User: An exposed valine near the end of the target chain lies where two of the binder's helices and the loop between them converge. The target is an Imm30 family immunity protein from the Telluria group, possibly a single domain of it.

Target sequence: MNTILKSKFLELTSAIKKNDLNSVGSIDAVLADIAKENDPSTVAVLLLSLDDNFDFDEGVFSIIHTAEAFDDQTYIPGFLATIPHLFQSSPRWASIVLIRILNHAGSKEALIKSLMQSPEPTKKAVEQLCNQINDQSTDFLSKTVAVLVATK

Starting minibinder: RRRRRRRDYLSSPRRMSPEELQDQLEEVFKEYRLIVRILESNEGSGGSSSKLTVETVREEIRKQLKIYADKSGFDPLLRDLLLDLWDRYADR

How do the two meet?

Expert: The binder's second and third helices cover that valine, Val149, and its nonpolar neighbors Ile112, Met116 and Val145, with charged target residues around the rim. All structures and outcomes here are model predictions, so experiments might show different effects. Each trial alters the binder and is compared with the baseline, the best design so far.

User: What happens with p.Leu34Trp + p.Phe74Ile?

Expert: The modelled interaction is about as strong as before, so the baseline stays. On the second helix, Trp34 keeps leucine's contacts with target Glu109 and Ile112 and also reaches Lys108 and Ala146. However, binder Arg37 loses its salt bridge to Glu109, which may offset the gain. Loop position 74 makes no lasting contact either way.

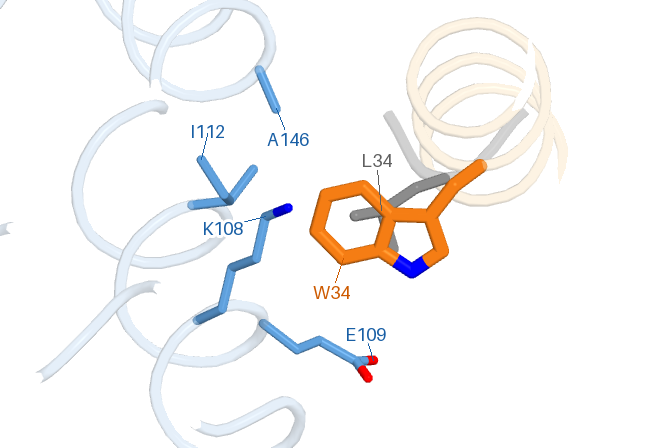
Substitution p.Leu34Trp, with the old side chain gray, the new one orange, and target Lys108, Glu109, Ile112 and Ala146 blue. Here and below, any dashes link polar atoms that lie close in one sampled model; the discussion ignores those that don't recur across predictions.

User: And p.Gln24Leu + p.Glu31Ile?

Expert: This pair is predicted to destabilize the complex and is dropped. Both sit on the second helix, where position 24 stays clear of the target. Ile31 still meets target Val145 and Ala146 and adds Ser142, but cannot form glutamate's salt bridge with Lys108, the likely cost.

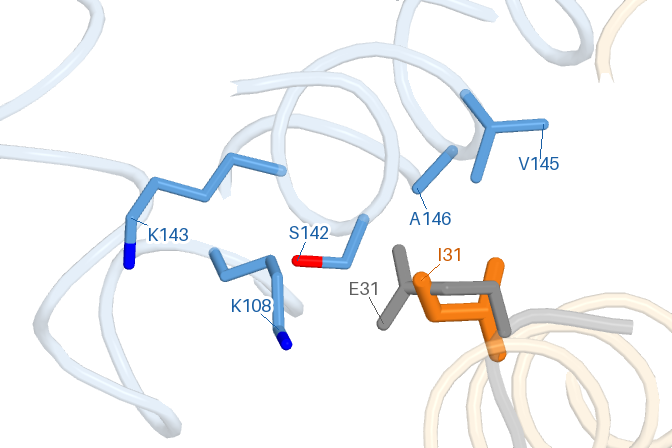
Substitution p.Glu31Ile near target Lys108, Ser142, Val145 and Ala146.

User: What about p.Pro13Leu + p.Gln24Leu?

Expert: It comes out ahead in the prediction and becomes the baseline. Position 13, in the first helix, has no stable target contact before or after, and Leu24 only grazes target Leu141, so the contacts explain little. Replacing proline might steady that helix, but neither substitution is tested alone.

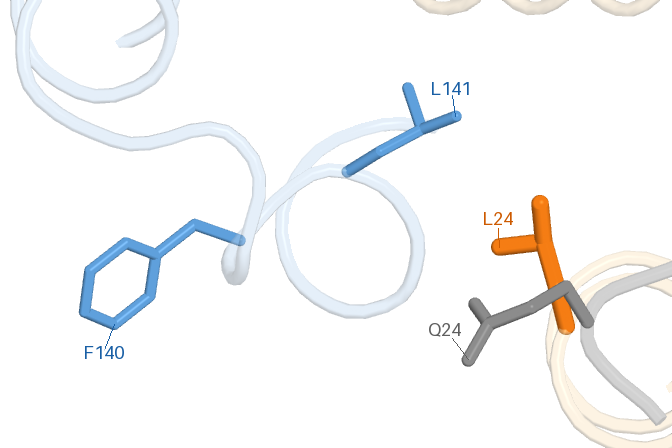
Substitution p.Gln24Leu beside target Phe140 and Leu141.

User: How does p.Glu31Pro + p.Glu60Ala fare?

Expert: The modelled interaction gets much weaker, and the baseline stands. Pro31 gives up target Lys108 and Val145, retaining only Ala146, and may distort its helix. On the third helix, Ala60 still touches Val149 but loses the salt bridge Glu60 makes with Lys152. Binder Arg37 also parts from Glu109, so several losses could contribute.

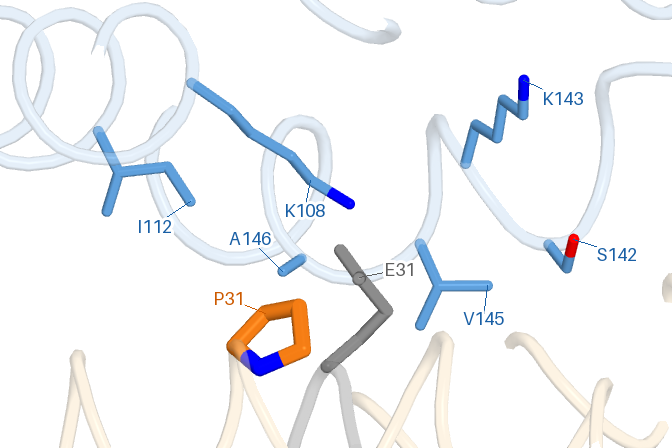
Substitution p.Glu31Pro near target Lys108, Val145 and Ala146.

User: What does p.Glu27Tyr + p.Leu39Asn do?

Expert: It comes out behind in the prediction and is not kept. On the second helix, Tyr27 rests against target Ser142, which glutamate only brushed. Asn39 touches Met116 as leucine did, but a polar amide is probably a poorer partner for methionine. Either substitution could be responsible.

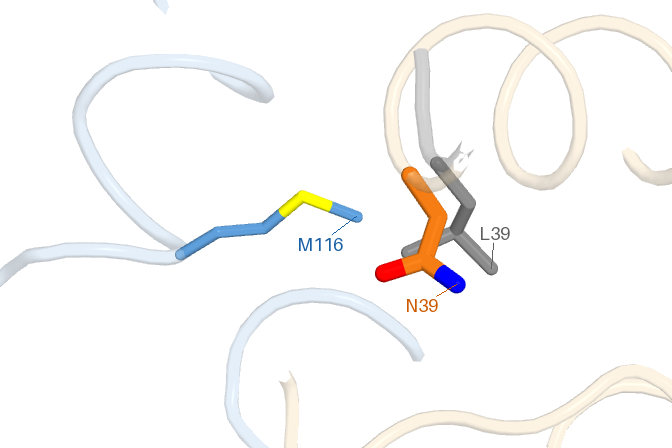
Substitution p.Leu39Asn next to target Met116.

User: And p.Asn42Asp + p.Gln64Met?

Expert: Predicted stability is essentially unchanged, as is the baseline. Asp42, on the second helix, loses asparagine's faint contact with target Met116. Met64, on the third, adds Val149 to glutamine's contacts with Val145 and Leu148. That suits a nonpolar patch, but binder Leu34, Ile35 and Ile38 each lose a contact, perhaps cancelling the benefit.

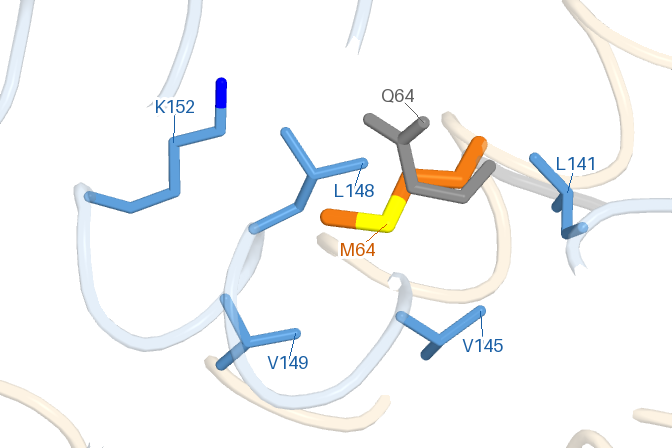
Substitution p.Gln64Met near target Val145, Leu148 and Val149.

User: What comes of p.Glu27Gln + p.Glu60Arg?

Expert: The pair is predicted to destabilize the complex severely and is discarded. Gln27 sits more snugly against target Ser142. Arg60 still lies against Val149 and Lys152, but replaces the salt bridge with a positive charge beside that lysine. This reversal is the likelier cause.

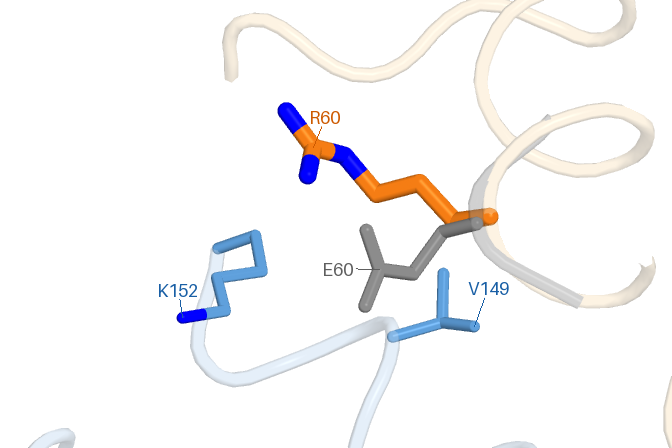
Substitution p.Glu60Arg beside target Val149 and Lys152.

User: How about p.Glu31Lys + p.Glu60Thr?

Expert: This trial falls far behind in the prediction, leaving the baseline in place. Lys31 hydrogen-bonds to the backbone of target Ser142, but brings a like charge close to Lys108. Thr60 touches Val149 and Lys152 without a salt bridge. Touching this surface apparently cannot make up for losing both charge pairs.

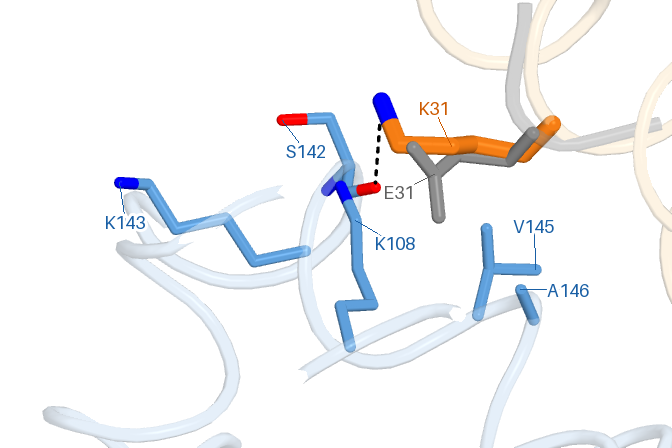
Substitution p.Glu31Lys near target Lys108, Ser142 and Val145.

User: What is the effect of p.Arg37Val + p.Tyr68His?

Expert: The modelled interaction gets weaker, so neither is carried forward. Val37, short and uncharged, loses the second helix's salt bridge to target Glu109. On the third helix, Tyr68 covers Thr138 and Leu141, whereas the smaller histidine keeps only Leu141. Both losses may matter.

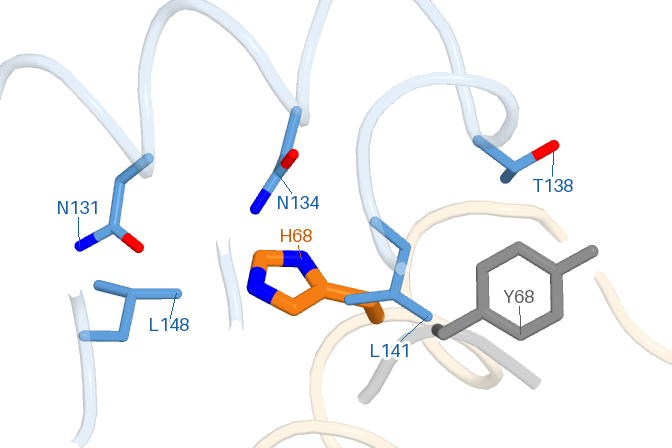
Substitution p.Tyr68His near target Thr138 and Leu141.

User: And p.Ser41Glu + p.Val57Ala?

Expert: Together they are predicted to stabilize the complex, and they enter the baseline. Ser41, on the second helix, has no lasting target contact, while Glu41 forms a salt bridge with Lys113, despite the like charge of nearby Glu109. On the third helix, Ala57 only skims Val149, which valine pressed against. The new bridge plausibly drives the gain, though it is never tested separately.

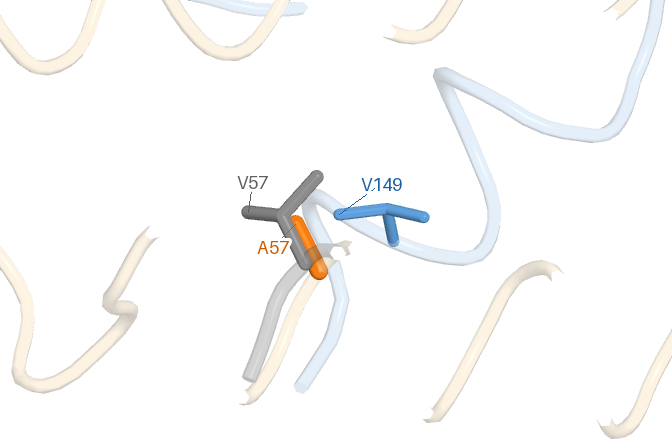
Substitution p.Val57Ala beside target Val149.

User: What does p.Met16Tyr + p.Ile35Ser give?

Expert: It comes out level in the prediction, and the baseline holds. Loop position 16 stays off the target. On the second helix, Ser35 keeps only a trace of isoleucine's contact with target Ala146 and Val149. Binder Leu39 gains Met116, and Leu52 shifts from Val149 to Ala150 and Lys152, which may compensate.

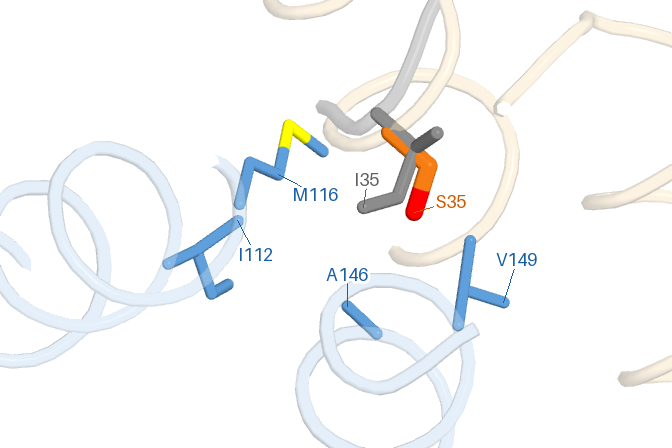
Substitution p.Ile35Ser near target Ala146 and Val149.

User: How does p.Val28Leu + p.Asn42Arg compare?

Expert: The modelled interaction hardly changes, so the pair is left out. On the second helix, the longer Leu28 reaches target Leu141, where the baseline's valine has no steady contact. Arg42 loses asparagine's light touch on Met116 and Gln117. Both positions seem peripheral.

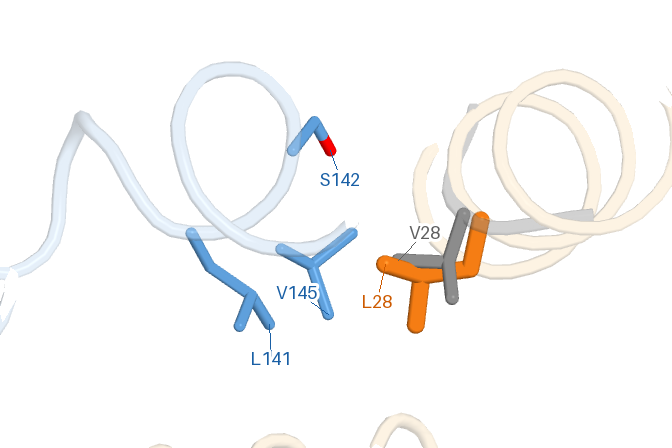
Substitution p.Val28Leu near target Leu141, Ser142 and Val145.

User: And p.Asn42Arg + p.Thr56Val?

Expert: The pair is predicted to leave stability much as it is and is not adopted. Arg42 brushes target Met116 and Gln117, like asparagine. Val56, on the third helix, just reaches Lys152, which threonine does not. Such glancing contacts probably contribute little.

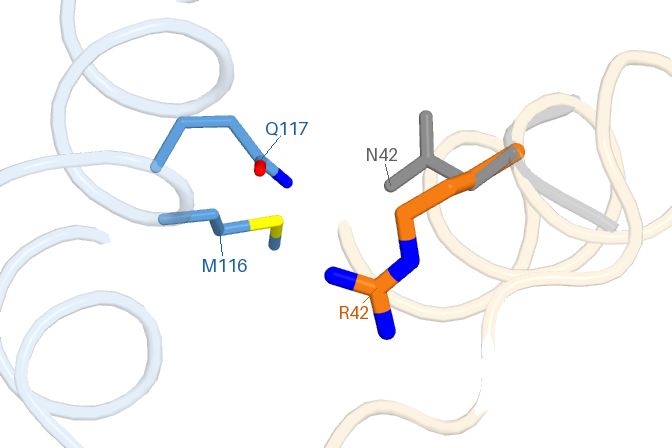
Substitution p.Asn42Arg beside target Met116 and Gln117.

User: What about p.Met16Tyr + p.Asn42Arg?

Expert: The prediction puts it about even with the baseline, which remains. Tyr16 makes no stable target contact, and Arg42 again only skirts target Met116 and Gln117, finding no acidic partner for its charge.

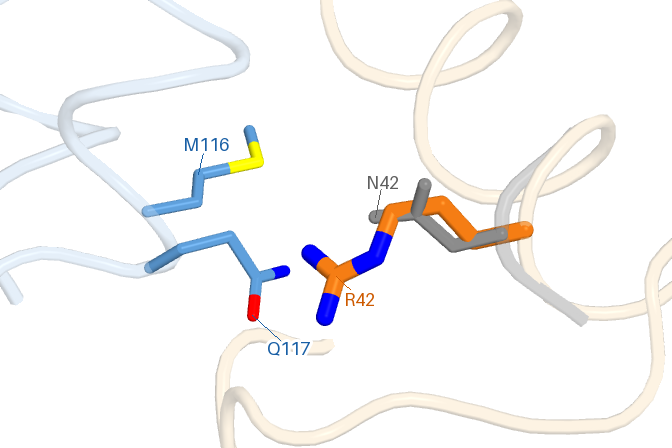
Substitution p.Asn42Arg with target Met116 and Gln117.

User: And p.Met16Tyr + p.Val28Leu?

Expert: Modelled binding stays roughly the same, and the baseline is retained. Tyr16 remains off the interface, while Leu28 gains target Leu141, Ser142 and Val145. Binder Leu24 also settles against Leu141, and Ser50 leaves Met116. The added nonpolar contact brings no clear predicted benefit.

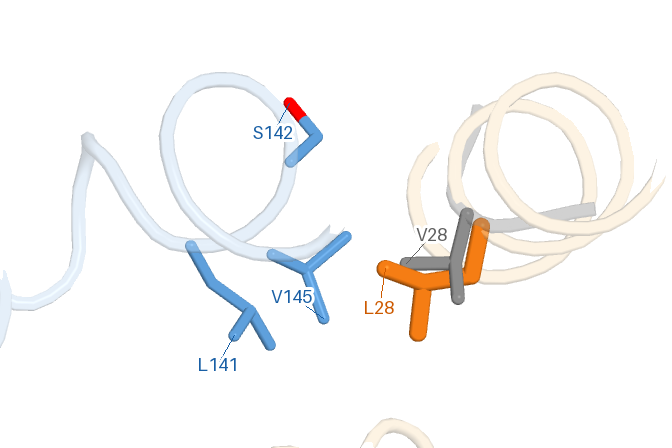
Substitution p.Val28Leu against target Leu141, Ser142 and Val145.

User: Which design is best overall?

Expert: The one carrying p.Pro13Leu + p.Gln24Leu + p.Ser41Glu + p.Val57Ala. It comes out ahead of the start in the prediction, with a confidently modelled interface.

Final sequence: RRRRRRRDYLSSLRRMSPEELQDLLEEVFKEYRLIVRILEENEGSGGSSSKLTVETAREEIRKQLKIYADKSGFDPLLRDLLLDLWDRYADR

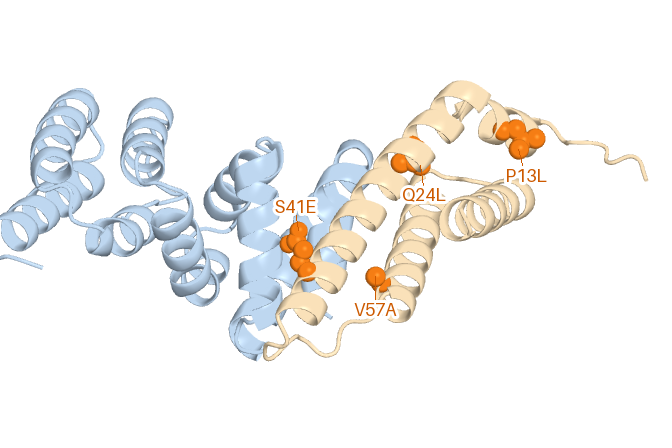
The final complex, with the target pale blue, the binder pale orange, and side chains that differ from the start as orange spheres.

User: What does this target want from a binder?

Expert: The predictions favor complementary charges around a nonpolar center. Acidic binder residues face the target's lysines: Glu31 with Lys108, Glu60 with Lys152, and Glu41 with Lys113. Binder Arg37 and Lys71 pair with target Glu109 and Asp135.

In the center, binder Ile38 covers target Ile112 and Met116, while Ile35, Leu52 and Ile61 surround Val149. Gln64 lies against target Val145 and Leu148, and the large ring of Tyr68 spans Thr138 and Leu141. Smaller side chains are tolerated at binder positions 35 and 57, and extra bulk at 28 or 34 shows no clear benefit.

Above all, the predictions argue against removing or reversing the charge at binder positions 31 and 60, since every trial that does so falls behind. Asparagine at 39, valine at 37 and histidine at 68 also warrant caution, although paired substitutions leave their individual effects uncertain.